# Changing a minibinder at its interface with a Lactobacillus DUF3846 protein

The starting design is a 76-residue minibinder that lays two helices, the loop between them and an arginine-rich tail against its target, a DUF3846 domain-containing protein from Lactobacillus crispatus. All structures and binding changes here are computational predictions, not experimental observations.

Target sequence: MKDRKIKVVLVDVKKGTAESKVVADSLETYYKLLDCEAIDIAKRTIDGKEHDFIVDDNGLYNNKLVPSVINIDGKVQFVGNVIICNCDLEGIEQSLSSDEVKNILNRTIELHMPQSEQQDEVNSKMVIVD

Starting binder: LLTIAEFLRLAAKLLPGDADHPQEAMREIQDLYDEEAAESARRGGDSGEEILRRAVRRYEEQVARRPPRPRRYRRR

This is the structural model for those sequences.
Amino acid sequence: MKDRKIKVVLVDVKKGTAESKVVADSLETYYKLLDCEAIDIAKRTIDGKEHDFIVDDNGLYNNKLVPSVINIDGKVQFVGNVIICNCDLEGIEQSLSSDEVKNILNRTIELHMPQSEQQDEVNSKMVIVD
Amino acid sequence: LLTIAEFLRLAAKLLPGDADHPQEAMREIQDLYDEEAAESARRGGDSGEEILRRAVRRYEEQVARRPPRPRRYRRR
């Protein structure tokens, strides 16, 4: 059986992008997009609507701890790449609507964070959740 | 008080490597850190690291009273 496709938002901290993407709903795809071997799925709201956030479960120990999601109070929610999608009542990941994608991408801010005294900078986008 | 970068680095060091749902733990620890920082300001101010260590200890105490929530998605 081939994997079903879902429309998501991918925040990619290495590329510094937040973009919509159509991806296979599979663990293998999530591992590749997140560059990890273990994921976690958390829930946050954006504009009062709940979404799934698929993250690197070991993200605190991988890479350079680049924030990818903050809330309206400025509190870091997740670090590293994140996949944002919906979830149905049975726990199956579902597509974002086109309007949800537009809303999520309009709720991004740029992050400029130095990594060392030698001014290695990280320039990425963060999604703002409630 | 710690900067965001300092907070993330120290929190990652202090959190046990086998913690369930480490990124959610980081989020909860931020709230506890803010509470401890406010209390420390009233007492005459501790370092940000001391405040964070207390927040992590409180987090671990809270988690010890919860049912386990094991990680669900790992490649073997």

From binder helix 1, Leu8 rests on target Leu65, Pro67 and Val79. In helix 2, Gln23 and Gln30 hydrogen-bond to the target backbone, while Glu24 and Asp34 pair with target Arg44 and Lys75, respectively. In the tail, Tyr73 lies against target Leu27, Ile39 and Ile41. Target residues are always labelled as such, and all others belong to the binder.

## Ala5Pro, Ala11Leu, Met26Leu and Arg27Glu

This mutant is predicted to bind more tightly than the starting design. In helix 2, Glu27 keeps the arginine's contact with target Gln77 and adds a salt bridge to target Arg44, so an acid plausibly suits this basic neighbourhood. Position 26 moves from target Leu60 to Phe78. In helix 1, Leu11 takes over target Leu60 and Pro5 settles against target Met113. No single change can be credited, and all four go forward as the current lead.

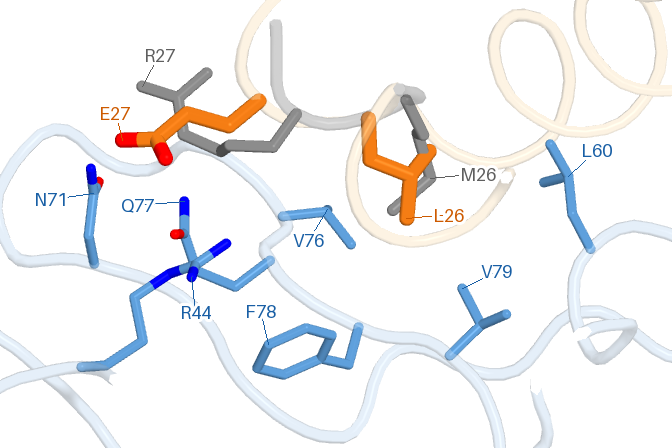
Arg27Glu and Met26Leu near target Arg44, Gln77 and Phe78, with old side chains gray, new ones orange and target residues blue. Each close-up shows one of several predicted models, with close polar atoms joined by dashes; the text goes by what most predictions agree on, which may be fewer bonds.

## Ile4Ala, Leu15Met and Asp34Glu

These changes are expected to reduce affinity relative to the current lead and are dropped. Ala4 loses the isoleucine's hydrophobic contact with target Val76, the likeliest cost. Loop residue 15 still only grazes target Leu60 and Tyr61, and Glu34 preserves the salt bridge to target Lys75.

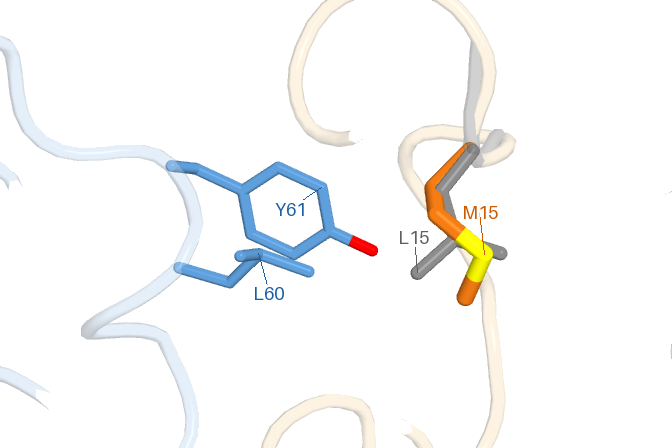
Leu15Met beside target Leu60 and Tyr61.

## Ala12Met, Leu15Pro, Glu24Leu and Gln30Glu

By the score, this mutant is far inferior to the current lead. Leu24 exchanges a salt bridge with target Arg44 for packing against target Asp40 and Phe78. Pro16 and Pro22 both lose target Tyr61, perhaps because a proline at 15 constrains the loop. Met12 does reach target Leu65, and Glu30 keeps the glutamine's contacts, but the set is discarded.

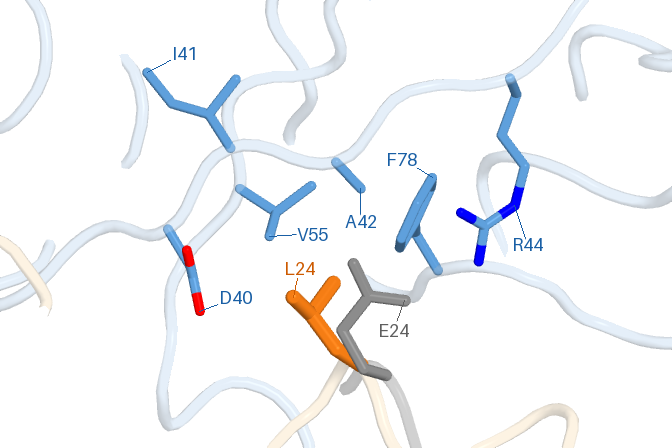
Glu24Leu among target Asp40, Arg44 and Phe78.

## Leu8Phe, Arg9Glu, Gln23Glu and Gln30Lys

Much weaker binding is predicted, so the current lead stands. The binder adopts a different pose, with the bulkier Phe8 leaving target Leu65 and Val79 for a patch that includes target Ile70 and Leu111, and Glu9 meeting target His112. Backbone hydrogen bonds from position 23 to target Asp56 and from position 30 to target Val76 disappear. With so much moving, cause and consequence are hard to separate.

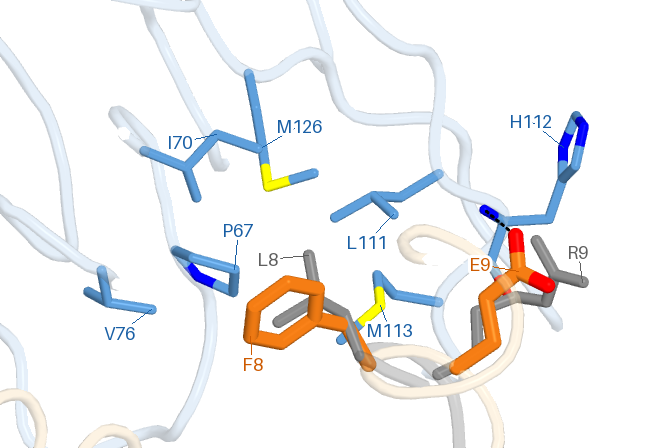
Leu8Phe and Arg9Glu near target Pro67, Leu111 and His112, with the old binder laid onto the new pose.

## Leu15Tyr, Tyr73Trp and Arg75Asn

The mutant is inferior by the score and is set aside. Tyr73 lay against target Leu27 and Ile39, whereas tryptophan only skims the surface, suggesting that the larger ring fits poorly. Tyr15 gains no firm contact, and neighbouring Pro16 loses its backbone hydrogen bond to target Tyr61. Position 75 has no stable partner before or after.

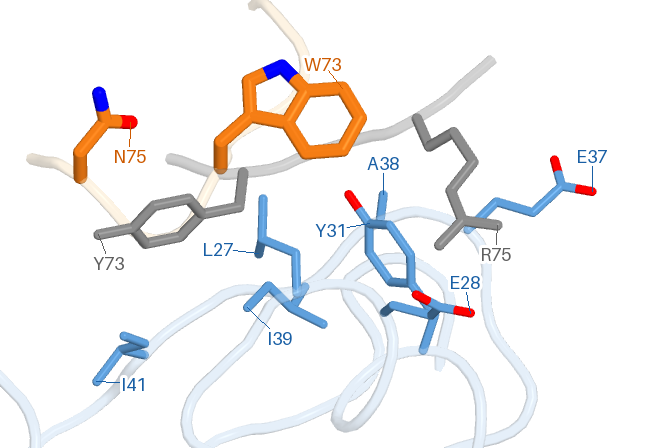
Tyr73Trp and Arg75Asn near target Leu27, Tyr31 and Ile39.

## Ile4Val, Arg9Tyr, Pro16Phe and Glu27Asp

Together these are expected to reduce affinity sharply, and none is kept. The mutant cannot be placed reliably on the target, so there are no new contacts to explain the result. In the current lead, Ile4 touches target Val76, Pro16 bonds to target Tyr61 and Glu27 pairs with target Arg44. Shortening two side chains and freeing the loop from a proline could disturb all three.

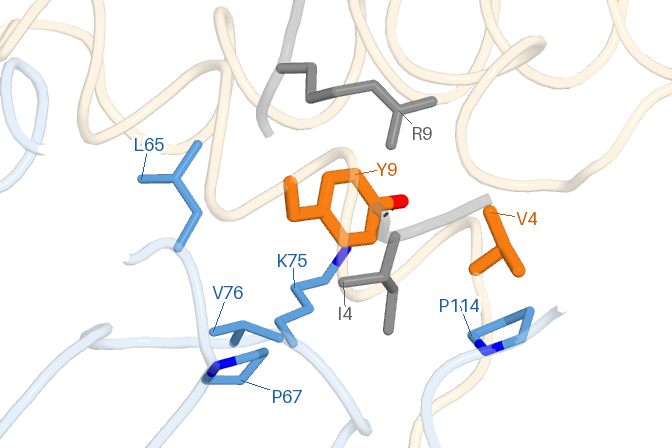
Ile4Val and Arg9Tyr with target Leu65, Pro67 and Val76.

## Leu11Ser, Arg71Tyr and Arg75Tyr

Together these are expected to enhance affinity, and the mutant becomes the current lead. Arg71 had only been brushing target Asp57, but Tyr71 lies against target Asp40 and Asp57 and hydrogen-bonds to the latter. Nearby, Arg69 gains a salt bridge to target Asp40. A better-seated tail may outweigh the contact with target Leu60 that Ser11 gives up. Tyr75 makes only glancing contacts.

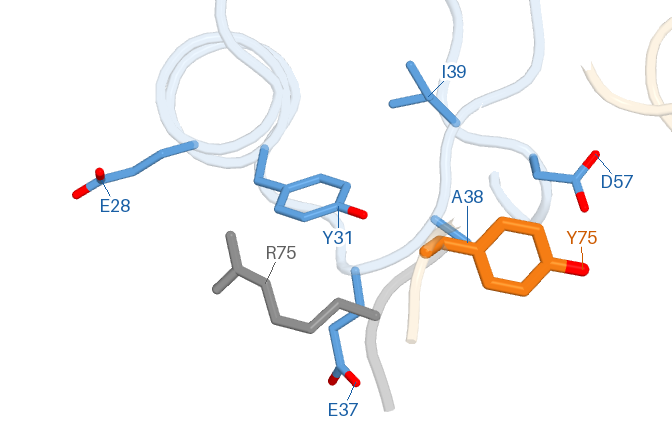
Arg75Tyr near target Tyr31, Glu37 and Ile39.

## Gln23His, Glu27Met, Tyr73Met and Tyr75Leu

This combination is predicted to bind far more weakly and is not retained. In a shifted pose, His23 still touches target Val55 and Phe78 but lacks the glutamine's hydrogen bonds to the backbone of target Asp56 and Val79. Neutral Met27 cannot pair with target Arg44, and Glu24 loses that partner too. Leu75 takes over target Ile39 from position 73, apparently too little to offset the polar losses.

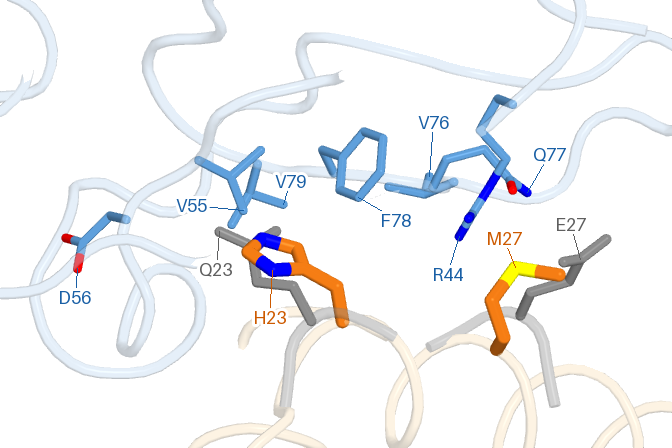
Gln23His and Glu27Met among target Arg44, Asp56 and Phe78.

## Arg9Trp, Leu26Asn and Arg69Leu

The score rates this mutant far inferior, leaving the current lead in place. No dependable pose emerges, so any explanation rests on the old contacts. Asn26 puts a polar amide where leucine met target Leu60, and Leu69 removes the charge that paired with target Asp40. Trp9 adds bulk at the interface's edge.

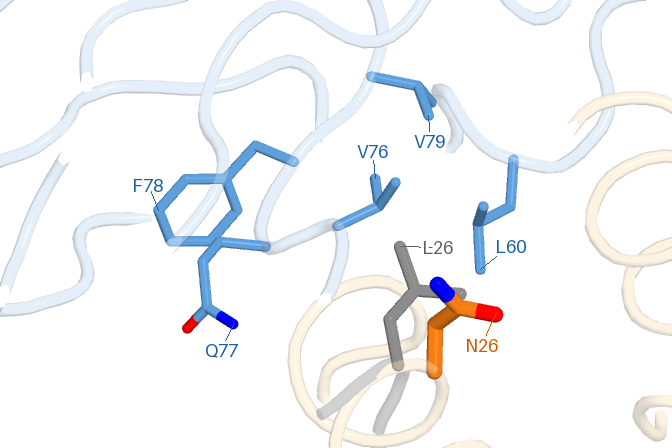
Leu26Asn with target Leu60, Val76 and Phe78.

## Ala19Pro, Tyr71Arg and Tyr75Arg

Predicted affinity falls steeply, and the changes are dropped. Arg71 finds no lasting partner where tyrosine held target Asp40 and Asp57, and Arg69 and Arg72 lose their salt bridges. Opposite charge alone seems insufficient to seat the tail on this acidic patch. New contacts from Pro19 to target Tyr61 and from the Arg75 backbone to target Tyr31 do not compensate.

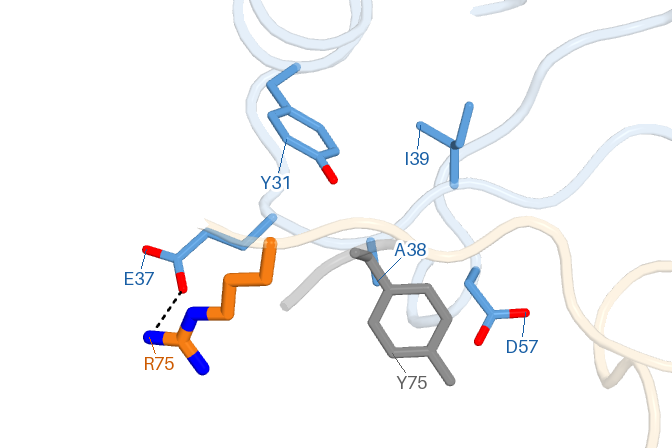
Tyr75Arg beside target Tyr31, Glu37 and Ile39.

## Pro22Phe, Gln30Tyr and Tyr73Leu

The mutant is expected to bind much more weakly than the current lead, which stays. The pose is different: position 22 leaves target Asp57 and Tyr61 for target Ile70, Gly74 and Met126. Tyr30 meets target Met113 instead of bonding to the backbone of target Val76, and position 73 moves from target Ile39 to Ile72. Two large rings on helix 2 may not fit the original arrangement.

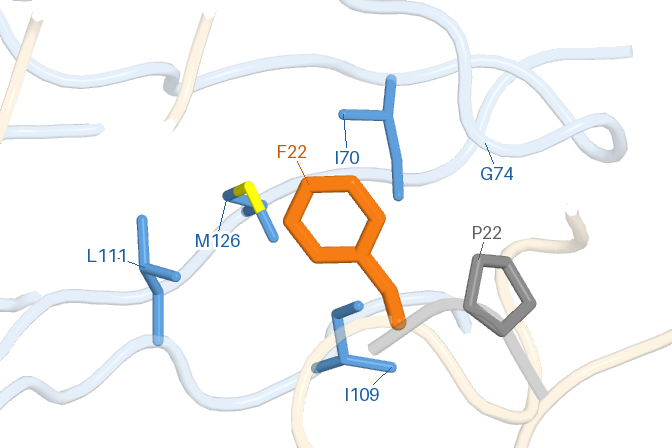
Pro22Phe near target Ile70, Gly74 and Met126, with the old binder superposed on the new pose.

## Ala19Tyr, Gln23Ile and Tyr75Val

These changes prove far inferior by the score and go no further. Ile23 keeps contact with target Val55 and Phe78, but its side chain cannot hydrogen-bond. The pose shifts, and the loop's hydrogen bonds to target Tyr61 and Asp40 go as well. Positions 19 and 75 are peripheral before and after, which points to the lost glutamine without proving it responsible.

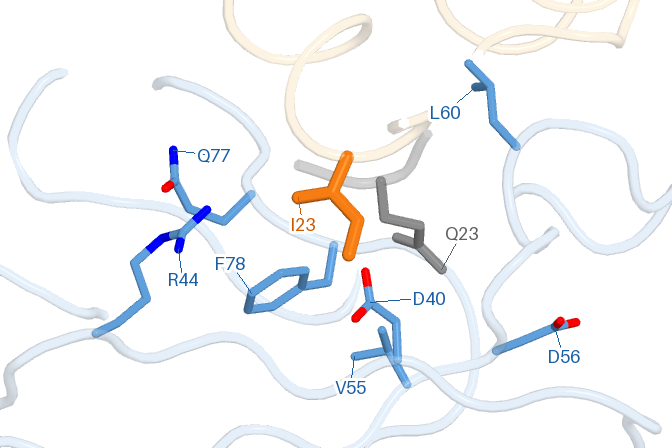
Gln23Ile among target Val55, Asp56 and Phe78.

## Glu24Asp, Asp34Ser, Arg72Trp and Tyr73Met

A large reduction in affinity is expected, so the current lead remains. Asp24 still pairs with target Arg44, but Ser34 gives up target Lys75. Trp72 loses all the arginine's contacts, including a salt bridge to target Asp52, and Met73 leaves target Ile39. Even the unchanged Tyr71 lets go, suggesting that the tail residues hold one another in place.

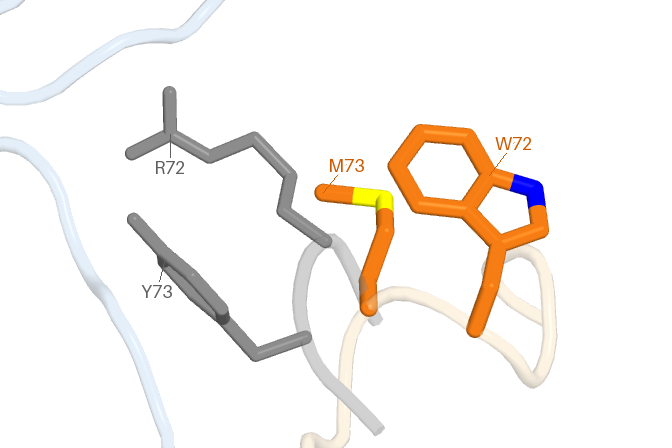
Arg72Trp and Tyr73Met, with the old binder laid onto the new pose and no target residue near enough to draw.

## Glu24Ala, Gln30Ala, Arg69Leu and Tyr73Asn

This mutant is predicted to bind far more weakly and is discarded. The alanines remove a salt bridge to target Arg44 and a hydrogen bond to the backbone of target Val76. In the tail, Leu69 loses target Asp40, Asn73 loses target Ile39, and Tyr71 again disengages. The cost could lie in the helix, the tail or both.

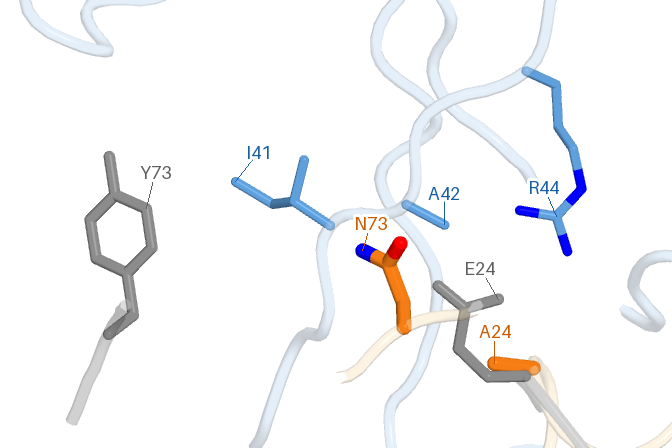
Tyr73Asn and Glu24Ala near target Ile41 and Arg44, with the old binder overlaid on the new pose.

## Leu8Ile, Arg9Lys and Leu26Val

By the score the mutant is far inferior, and the current lead is kept. Ile8 holds target Leu65 and Pro67 but loses target Val79, while Val26 leaves target Leu60 for target Leu65, Val76 and Val79. Lys9 stays marginal. The pose shifts and the loop's hydrogen bonds break. Isoleucine and valine branch closer to the backbone than leucine, so shape may matter here as much as hydrophobicity.

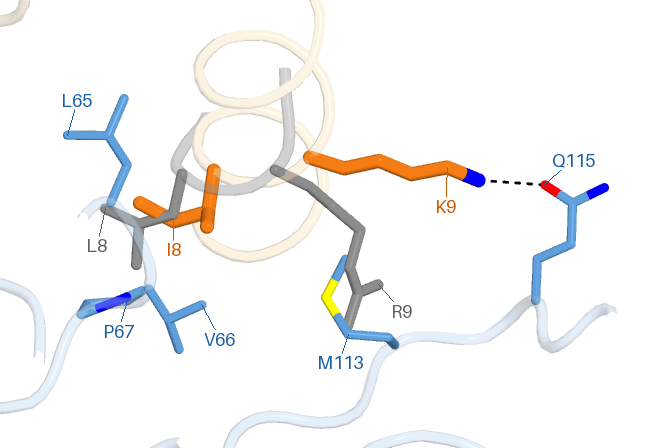
Leu8Ile and Arg9Lys near target Leu65, Pro67 and Met113, with the old binder laid onto the new pose.

## Ser11Leu, Leu15Met and Tyr75Arg

By the score the mutant is superior, and it becomes the current lead. Leu11 restores the contact with target Leu60 that serine lacked, and Met15 settles on target Leu60 and Tyr61, which leucine only grazed. Leu26 also regains target Phe78, while Arg75 trades a faint contact for none. Fuller hydrophobic coverage is the likely gain, although Met15 made little contact in an earlier, inferior mutant, so its value may depend on context.

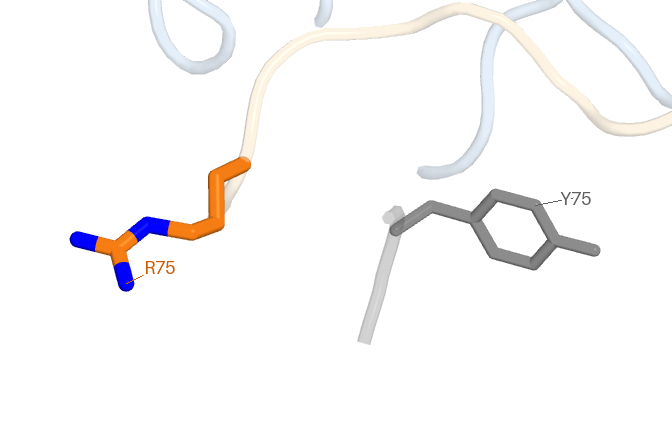
Tyr75Arg, with the old binder superposed on the new pose and no target residue close enough to show.

## Glu24Lys, Leu26Met and Tyr71Met

These changes are expected to reduce affinity greatly and are not adopted. Lys24 loses the salt bridge to target Arg44, which would tend to repel it. Met71, lacking ring and hydroxyl, releases target Asp40 and Asp57. In the shifted pose Met26 touches target Val76, Phe78 and Val79, but His21 loses target Asp40 and Gln23 loses target Val55.

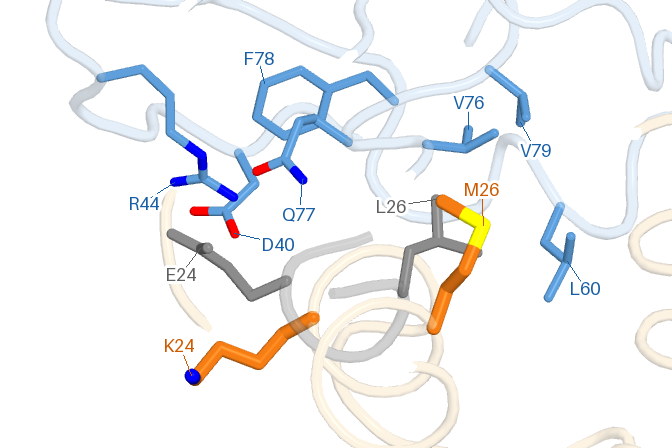
Leu26Met and Glu24Lys among target Arg44, Val76 and Phe78.

## The final design and what the target wants

The best design is the mutant made by Ser11Leu, Leu15Met and Tyr75Arg. It has a confidently modelled interface and is predicted to bind far more tightly than the start. Its net changes are Ala5Pro, Ala11Leu, Leu15Met, Met26Leu, Arg27Glu and Arg71Tyr.

Final binder: LLTIPEFLRLLAKLMPGDADHPQEALEEIQDLYDEEAAESARRGGDSGEEILRRAVRRYEEQVARRPPRPYRYRRR

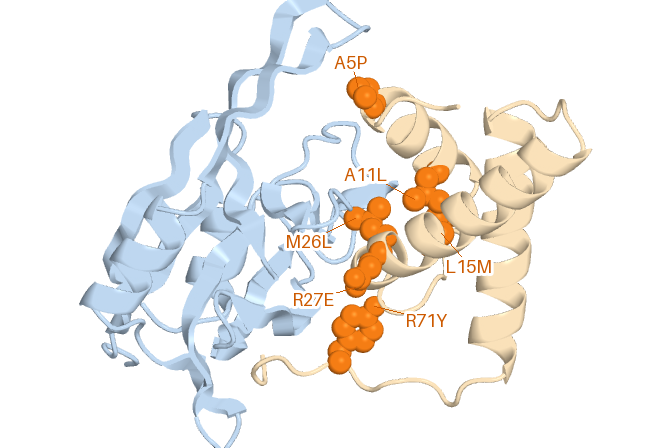
The final complex, with the target pale blue, the binder pale orange and side chains that differ from the start as orange spheres.

Because changes always came in groups, each positional preference is an inference. On helix 2, the predictions favor glutamines at 23 and 30 to hydrogen-bond to the target backbone, acids at 24 and 27 facing target Arg44, and acids at 31 and 34 facing target Lys75. They favor nonpolar side chains of matching shape nearby: Leu8 on target Leu65, Pro67 and Val79, Leu26 by target Phe78, and Leu11 and Met15 over target Leu60. In the tail they favor Tyr71, offering a ring and a hydroxyl to target Asp40 and Asp57, and Tyr73 on the hydrophobic patch around target Ile39.

The predictions argue against replacing Gln23 or either tail tyrosine, removing the acid at 24, putting beta-branched residues at 8 and 26, or swapping Pro16 and Pro22 for large rings. New hydrophobic contacts repeatedly fail to rescue mutants that lose the hydrogen bonds and salt bridges that appear to hold the binder in register.